A surface of loops rich in carboxylates and prolines poses an awkward chemical problem: its polar groups are well served by water, and a binder must compensate for the water it displaces. Our target, the thiosulfate/3-mercaptopyruvate sulfurtransferase of Corynebacterium cystitidis, presents such a site.

The target sequence is: MELLITPDQLRFLRERAAVVVFHASMGPNPPTQVMCGAYVADLEGDFSDASDPLPHTVPHQIQEVFASYGVSEDTPVVVYDSDGATAARIWWLARVAGVRDVALLDGGLNAWVSAGGELCAPQDKPATPGSFLSSPTWSLLVDADEVERTDRTVVDARSHDRFTGVVEEPRPGLRCGHIPGSRNVPYTEVYNPDGTFKTPEELAKLFPDDHLVFSCGSGVTACVDAFAATLAGRKDLVVYEGSWSQWGRPDSGREIATKATR

The binder, a nanobody, starts as: QVQLVESGGGLVQAGGSLRLSCAASGSILKILAMGWYRQAPGKQREVVATSTSRGRIYYADSVKGRFTISRDNDKNTVDLQMNNLKPEDTADYYCRAKVWISERYWVEYWGQGTQVTVSS

Predicted starting complex, target first:
């Protein structure tokens, strides 16, 4: 299965295989209308560690989370969202869990609806869980110590204004700026105006390096840049989950950079 | 602005019980999670129990079967019923809440703590 799938390709795949589809979301109000047959993958619920003080970190039991939706290592999985911000996080977590076939629906919910796709209430979890035989690939996630010593280029998926420190962070108490030496690729830049991903050739211009660490506010939109870099053919990719919510704390002991210019 | 106020700490004999309570007040859109952490002298703060708005409850292994967390969403409170207390449960107990401050962001708040001392 390709990394990107169209609505027509998804319809064809669903006719031939038992595909699990996730509508990825975050925020206080989960969606009530999703692609018919889809589950909600809630980054405020099962798909994040509720005990972690940092926002949106991976659950220790990530394989059990996917398995509770009937997912196994060989289950085809398709993920989409409504705003381009969350689906790639579920894709990344599926890779950590060991799912072999996971794709994003290109253009998300809007593309599905524009192609005449049906909407329904979210599916309840199935009675029969899936299973995983392998251990999770935890090396796809890195901590602040790893970021500080890395030779990888750090890529920040936050808006340019947050990166340069000209606006306050939406989470109170965080310093304004970025990880020293990092490059800014706001996650919105990986998309065309219609919400589809840019071509691999276009994306390669945004990610010229093959060894990348992705950061953002909480490790969610960092995964959008990681997915785009994967489309561009980049190979050595990891996500810093703590992101600015950790690094930007005044008591973190980490150096920050700011720019006086835009 | 959100404030968390703990109550219910004190001195108790081993095998006894205490009930901690925490109330959240202020500018609250919605509460994602509330929970209890503790810090013994010379140790790092550790999770005791958490409860989320999605109904997920976590307990540390050291307290499973002895402690019970409960929430009242109407009052924005979280309680911790602590039974069969042991001297190793002696610590400062802190309330924590994850609170939506907007449609996009939640923030973590902490209370000032309440002392629990379990004598042998």
């Amino acid at each position: 299965m390709e990394l990107l799938i169209t609505p027509d390709q998804l319809r064809f795949l669903r006719e031939r295989a038992a595909v699990v589809v996730f509508h990825a979301s975050m925020g206080p109000n989960p969606p009530t209308q999703v692609m018919c047959g889809a589950y909600v993958a809630d980054l405020e619920g099962d798909f994040s560690d509720a005990s972690d003080p940092l926002p949106h970190t991976v659950p220790h039991q990530i394989q059990e989370v996917f398995a509770s939706y009937g997912v196994s290592e060989d289950t085809p999985v398709v993920v989409y969202d409504s705003d381009g911000a969350t689906a790639a996080r579920i894709w990344w977590l599926a890779r950590v869990a060991g799912v072999r076939d996971v794709a994003l629906l290109d253009g998300g919910l809007n593309a599905w609806v524009s192609a005449g796709g049906e909407l329904c209430a979210p599916q309840d979890k199935p009675a029969t869980p899936g299973s995983f035989l392998s251990s999770p690939t935890w090396s796809l996630l890195v901590d602040a110590d790893e970021v500080e010593r890395t030779d990888r280029t750090v890529v920040d998926a936050r808006s340019h204004d947050r990166f340069t420190g000209v606006v306050e962070e939406p989470r109170p108490g965080l310093r304004c700026g970025h990880i020293p030496g990092s490059r800014n690729v706001p996650y919105t830049e990986v998309y065309n105006p219609d919400g589809t991903f840019k071509t691999p050739e276009e994306l390669a211009k945004l990610f010229p390096d093959d060894h990348l660490v992705f950061s953002c506010g909480s490790g969610v939109t960092a995964c959008v840049d990681a997915f785009a870099a994967t489309l561009a053919g980049r190979k050595d990719l990891v996500v810093y989950e703590g992101s600015w919510s950790q690094w930007g704390r005044p008591d973190s002991g980490r150096e920050i950079a700011t720019k006086a210019t835009r | 602005q959100v404030q968390l106020v703990e109550s219910g700490g004190g001195l108790v004999q081993a095998g006894g019980s205490l009930r901690l309570s925490c109330a959240a007040s202020g500018s609250i859109l919605k509460i994602l999670a509330m929970g209890w952490y503790r810090q013994a002298p010379g140790k790092q703060r550790e999770v005791v129990a958490t409860s989320t708005s999605r109904g997920r409850i976590y307990y540390a292994d050291s307290v499973k079967g002895r402690f019970t967390i409960s929430r009242d969403n109407d009052k924005n409170t979280v309680d911790l019923q602590m039974n069969n207390l042991k001297p190793e449960d002696t610590a400062d107990y802190y309330c924590r809440a994850k609170v939506w401050i907007s449609e996009r962001y939640w923030v973590e708040y902490w209370g000032q703590g309440t002392q629990v001392t379990v004598s042998s």

Numbering runs sequentially along each chain. Every structure and binding outcome here comes from computation rather than experiment. Each mutant is made from, and compared with, the running best.

The first mutant combines R54K in CDR2 with W106E in CDR3. The starting nanobody cannot be placed reliably on the target, so neither old residue has assignable contacts. With this pair, the binder is predicted to bind more loosely. Its placement is also uncertain, leaving no contacts to explain the loss, and the starting sequence stands.

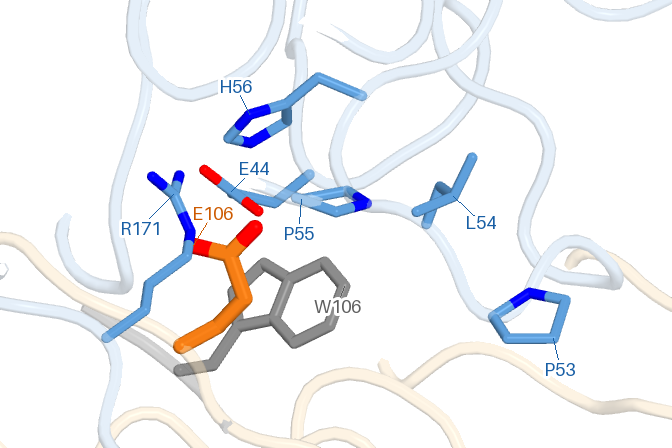
W106E is shown with target E44, P55 and R171, with the old side chain gray, the new one orange and target residues blue. In every panel, a dashed line is a polar contact in that particular model; the discussion ignores those that don't recur across predictions.

Next, L32H replaces a CDR1 leucine whose contacts are likewise unknown. Introduced into the running best, it produces a predicted gain in binding. The nanobody now adopts a credible position, with H32 lying against target E44 and hydrogen-bonding to its backbone. That bond, impossible for a leucine side chain, probably helps orient the loop. L32H is kept.

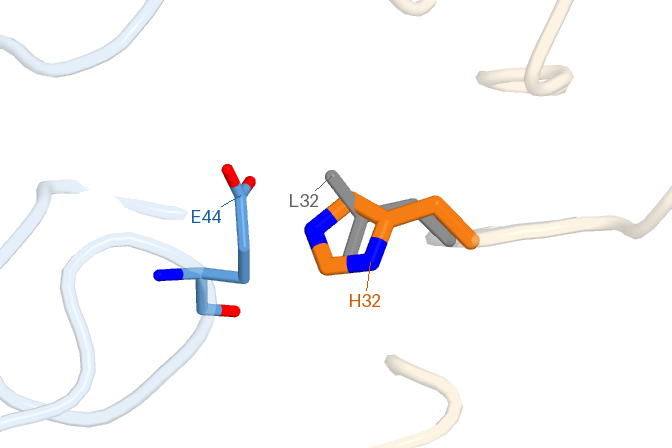
L32H is shown beside target E44.

K30Q in CDR1 comes with V107T in CDR3. K30 hydrogen-bonds to target N29 and the backbone of target P28, while V107 rests on target P172. Edited this way, the binder is expected to bind more strongly. Q30 only grazes the lysine's partners, and T107 keeps the valine's contact. Binder E103 loses a hydrogen bond to target N29, and binder R56 its packing against target D46. The contacts do not explain the gain, but both substitutions carry forward.

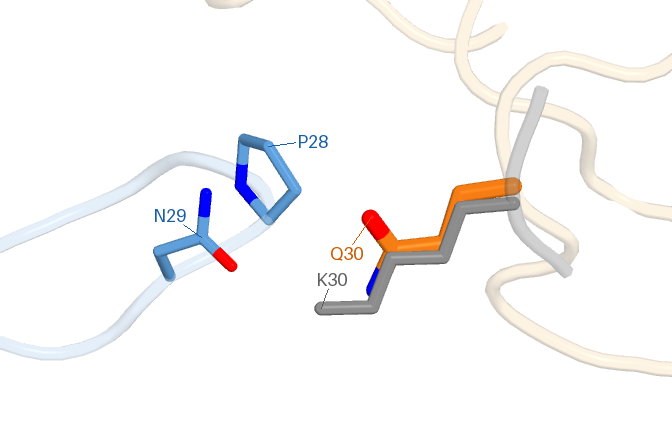
K30Q is shown with target P28 and N29.

T50I and R54N both alter CDR2. T50 brushes target A50 and S51. R54 forms a salt bridge with target D42, hydrogen-bonds to the target backbone at G27 and P28, and lies against target P30, E44 and G45. Put simply, the modelled binder sticks about as tightly as before. I50 settles against target S51, N54 merely skims target G45, and binder K98 loses its bond to the backbone of target D52. Better packing at position 50 may offset the losses, though the effects cannot be separated. Neither substitution is kept.

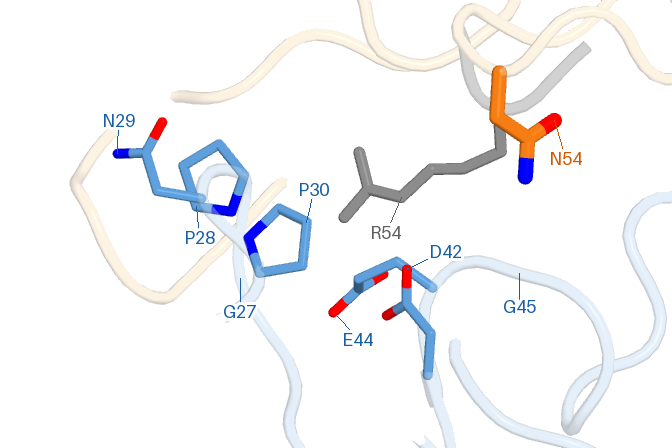
R54N is shown with target G27, P28, D42 and G45.

R54P alone replaces the same arginine, with its salt bridge and backbone bonds. If you make this substitution, predicted binding goes down sharply. The nanobody no longer has a dependable placement. Proline removes the arginine's polar groups and also restricts the backbone, which may distort CDR2 in a way asparagine does not. R54 stays.

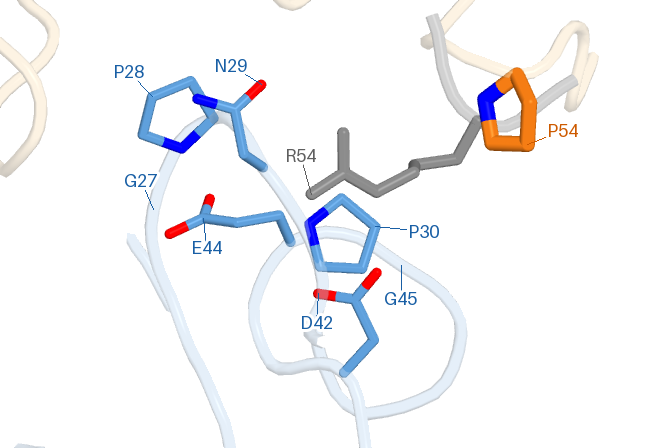
R54P is laid onto the earlier design's pose, near target G27, P28 and D42.

K98W and W106H change CDR3. K98 hydrogen-bonds to the target backbone at A50 and D52; W106 hydrogen-bonds to target E44 and leans on target P55. This mutant is predicted to bind more loosely. W98 trades the backbone bonds for packing against target P53, L54 and P55. H106 preserves the old contacts and adds a backbone hydrogen bond with target R171. Elsewhere, binder Y105 gains a bond to target R162, and binder I101 loses its packing on target P172. Poorly satisfied carbonyls near position 98 are a plausible cost, and the pair is dropped.

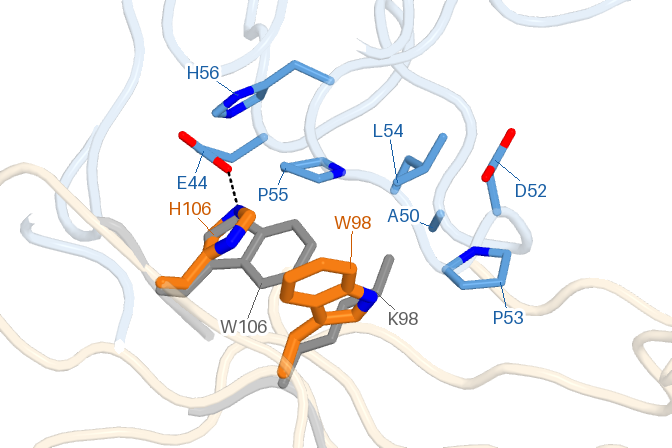
K98W and W106H are shown with target E44, A50, D52 and P55.

K98R and W106Q revisit the lysine that bonds to the target backbone and the tryptophan that meets target E44 and P55. Introduced into the running best, they produce a large gain in computed binding. R98 hydrogen-bonds along the target backbone at D52, P53 and L54, while Q106 retains the bond to target E44. Binder R96 gains a bond to the backbone of target A50, and binder T50 and R56 now press against target S51 and G45, respectively. Arginine's broad guanidinium group probably suits this run of carbonyls, although the gain belongs to the pair. Both are kept.

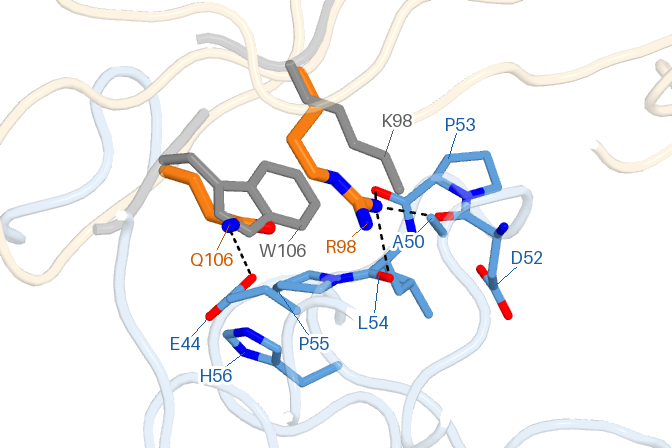
K98R and W106Q are shown with target E44, D52, P53 and L54.

Back in CDR2, T50K and R56H replace a threonine resting on target S51 and an arginine that contacts target G45 and forms a salt bridge with target D46. So edited, the binder is expected to bind far less strongly. K50 bonds to the backbone of target A50, and H56 exchanges the salt bridge for a hydrogen bond. Binder H32, Y37 and R96 lose their bonds to the target backbone at E44, S51 and A50, respectively. The long lysine may displace R96 and shift its neighbours. Both substitutions are discarded.

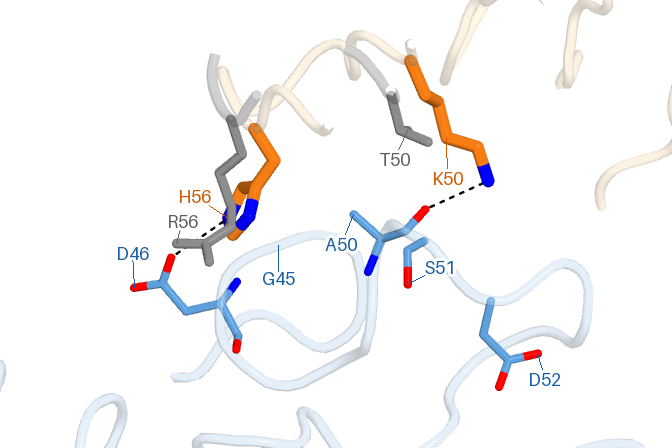
T50K and R56H are shown with target G45, D46, A50 and S51.

R56I removes that same salt-bridging arginine, and Y58K replaces a CDR2 tyrosine lying against target S51. Put simply, the pair makes the modelled binder stick more tightly. I56 still touches target G45, while K58 forms a salt bridge with target D49 and a hydrogen bond with target S51. The new polar contacts may more than repay the lost bridge. Both substitutions join the running best.

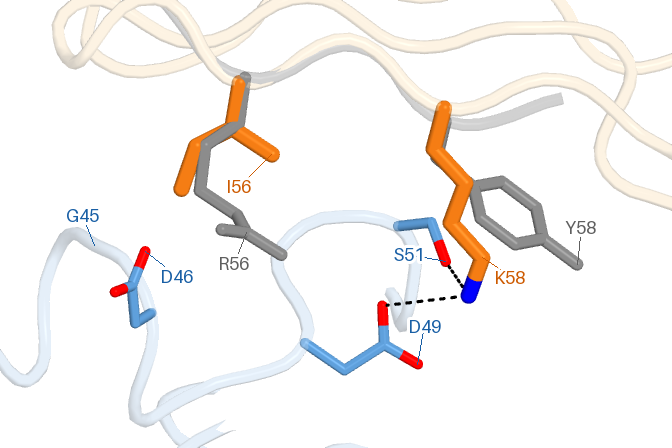
R56I and Y58K are shown with target G45, D46, D49 and S51.

Q106W restores the original CDR3 tryptophan in place of the glutamine bonded to target E44. If you make this reversion, predicted binding goes down. W106 meets target P55 but, in this setting, makes no bond to target E44. Binder H32 switches from that glutamate's backbone to its side chain, and binder E108 and W110 lose their packing on target P53, although binder R98 gains a bond to the backbone of target A50. The smaller glutamine seems to supply its bond with less disturbance, and it stays.

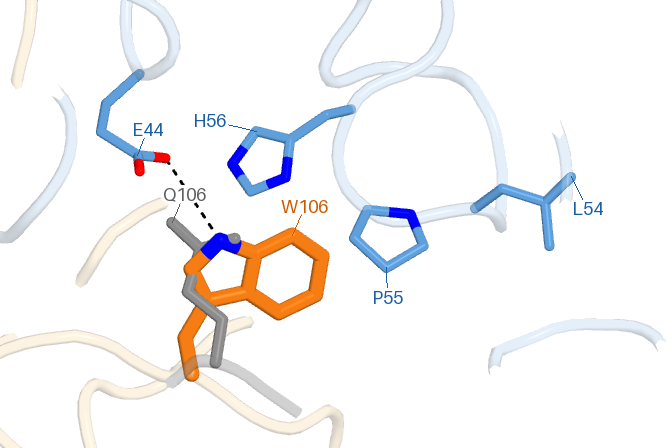
Q106W is shown with target E44 and P55.

K58N in CDR2 is paired with W100M in CDR3. K58 engages target D49 and S51, and W100 covers target G27, P28 and E44. This mutant is predicted to bind much more loosely. N58 finds no lasting partner, and M100 keeps only target G27 and P28. Binder Q106 loses its bond to target E44 and lies on target P55, while binder Q30 and R104 gain packing on target P28 and M26. The lost salt bridge and reduced contact with the glutamate could both contribute. Neither substitution is kept.

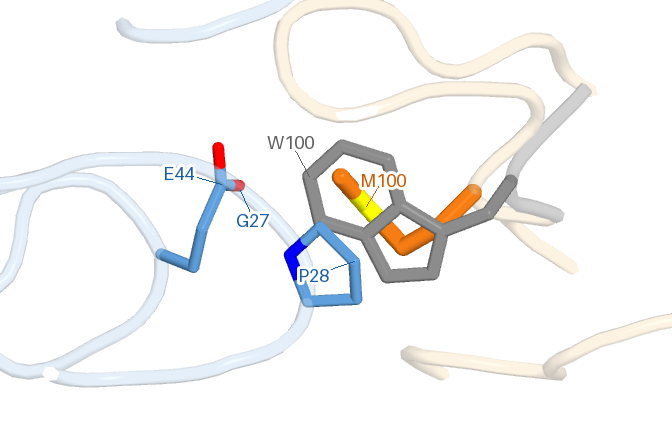
W100M is shown with target G27, P28 and E44.

I101R and T107V lie in CDR3, where I101 skims target P170, R171 and P172, and T107 rests on the last of these. Introduced into the running best, they produce a predicted loss in binding. Both new side chains contact target P172, while binder E108 loses its packing on target P53. These small changes offer no clear explanation, and the pair is set aside.

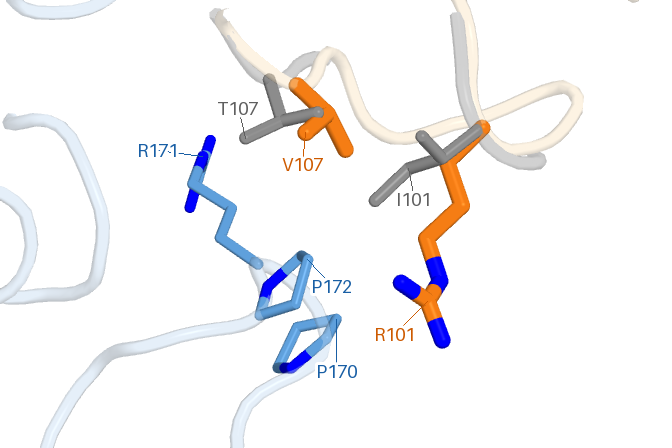
I101R and T107V are shown with target P170, R171 and P172.

R54W and K58R alter the CDR2 residues that form salt bridges with target D42 and D49, respectively. With these substitutions, the binder is expected to bind far less strongly. W54 retains much of the packing and hydrogen-bonds to target D42, but loses the charge pairing and the bonds to the target backbone. R58 keeps its bridge without the bond to target S51, and binder E108 again leaves target P53. A rigid indole may fit poorly where a small asparagine can be accommodated, though either substitution could be responsible. Both are dropped.

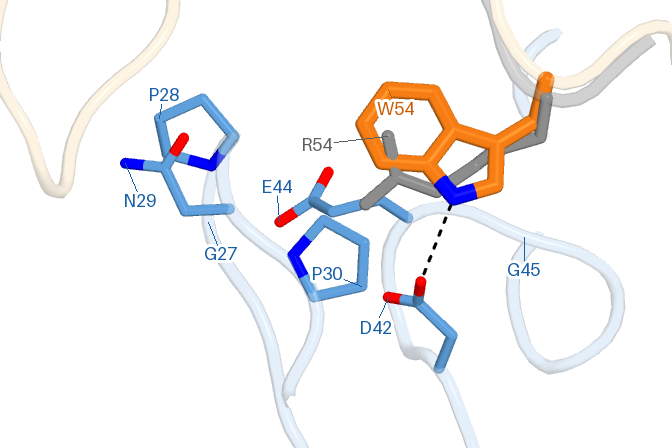
R54W is shown with target P28, P30, D42 and E44.

W100R and Y105P replace CDR3 aromatics: W100 lies on target G27, P28 and E44, and Y105 on target P170 and R171. If you make both substitutions, predicted binding goes down steeply. No reliable placement remains. Lost aromatic packing, a proline-constrained loop, or both may be the cause, and the running best is unchanged.

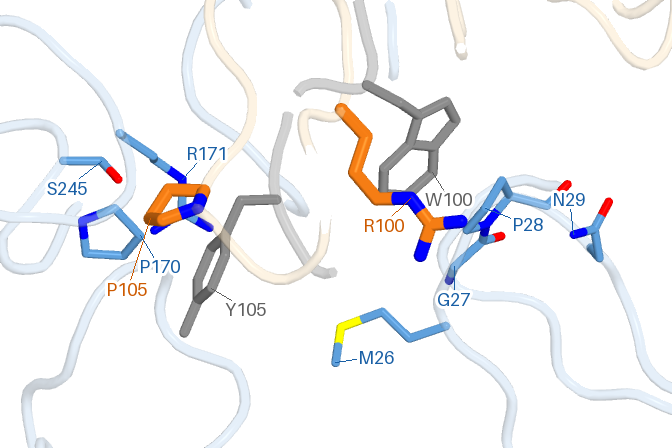
W100R and Y105P are laid onto the earlier design's pose, near target G27, P28, P170 and R171.

The best design overall carries K30Q, L32H, R56I, Y58K, K98R, W106Q and V107T. It has a confidently modelled interface and is predicted to bind far better than the starting nanobody.

Its sequence is: QVQLVESGGGLVQAGGSLRLSCAASGSILQIHAMGWYRQAPGKQREVVATSTSRGIIKYADSVKGRFTISRDNDKNTVDLQMNNLKPEDTADYYCRARVWISERYQTEYWGQGTQVTVSS

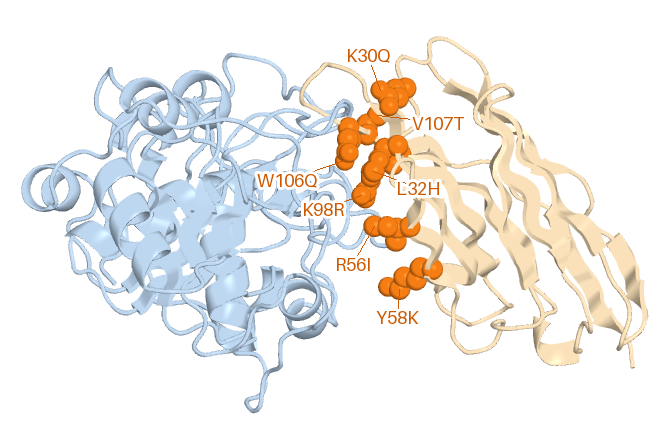
The final complex is shown with the target pale blue, the binder pale orange and the side chains that differ from the start as orange spheres.

For this target, the predictions favor hydrogen-bond donors matched to exposed loop backbone: histidine at binder position 32 for target E44, arginine at 98 for target D52 through L54, and binder Y37 and R96 for target S51 and A50. They favor glutamine over tryptophan at binder position 106. With less certainty, because the evidence comes from paired substitutions, they favor lysine at binder position 58 facing target D49, and aromatics at 100 and 105 against the target's proline-containing loops.

Not every carboxylate needs a positive partner. Isoleucine serves at binder position 56, and even the well-connected binder R54 can give way to asparagine when T50I accompanies it. The predictions argue against proline at binder position 54 and, in the combinations tried, against tryptophan at 54 or 98, lysine at 50, and removal of the aromatics at 100 and 105.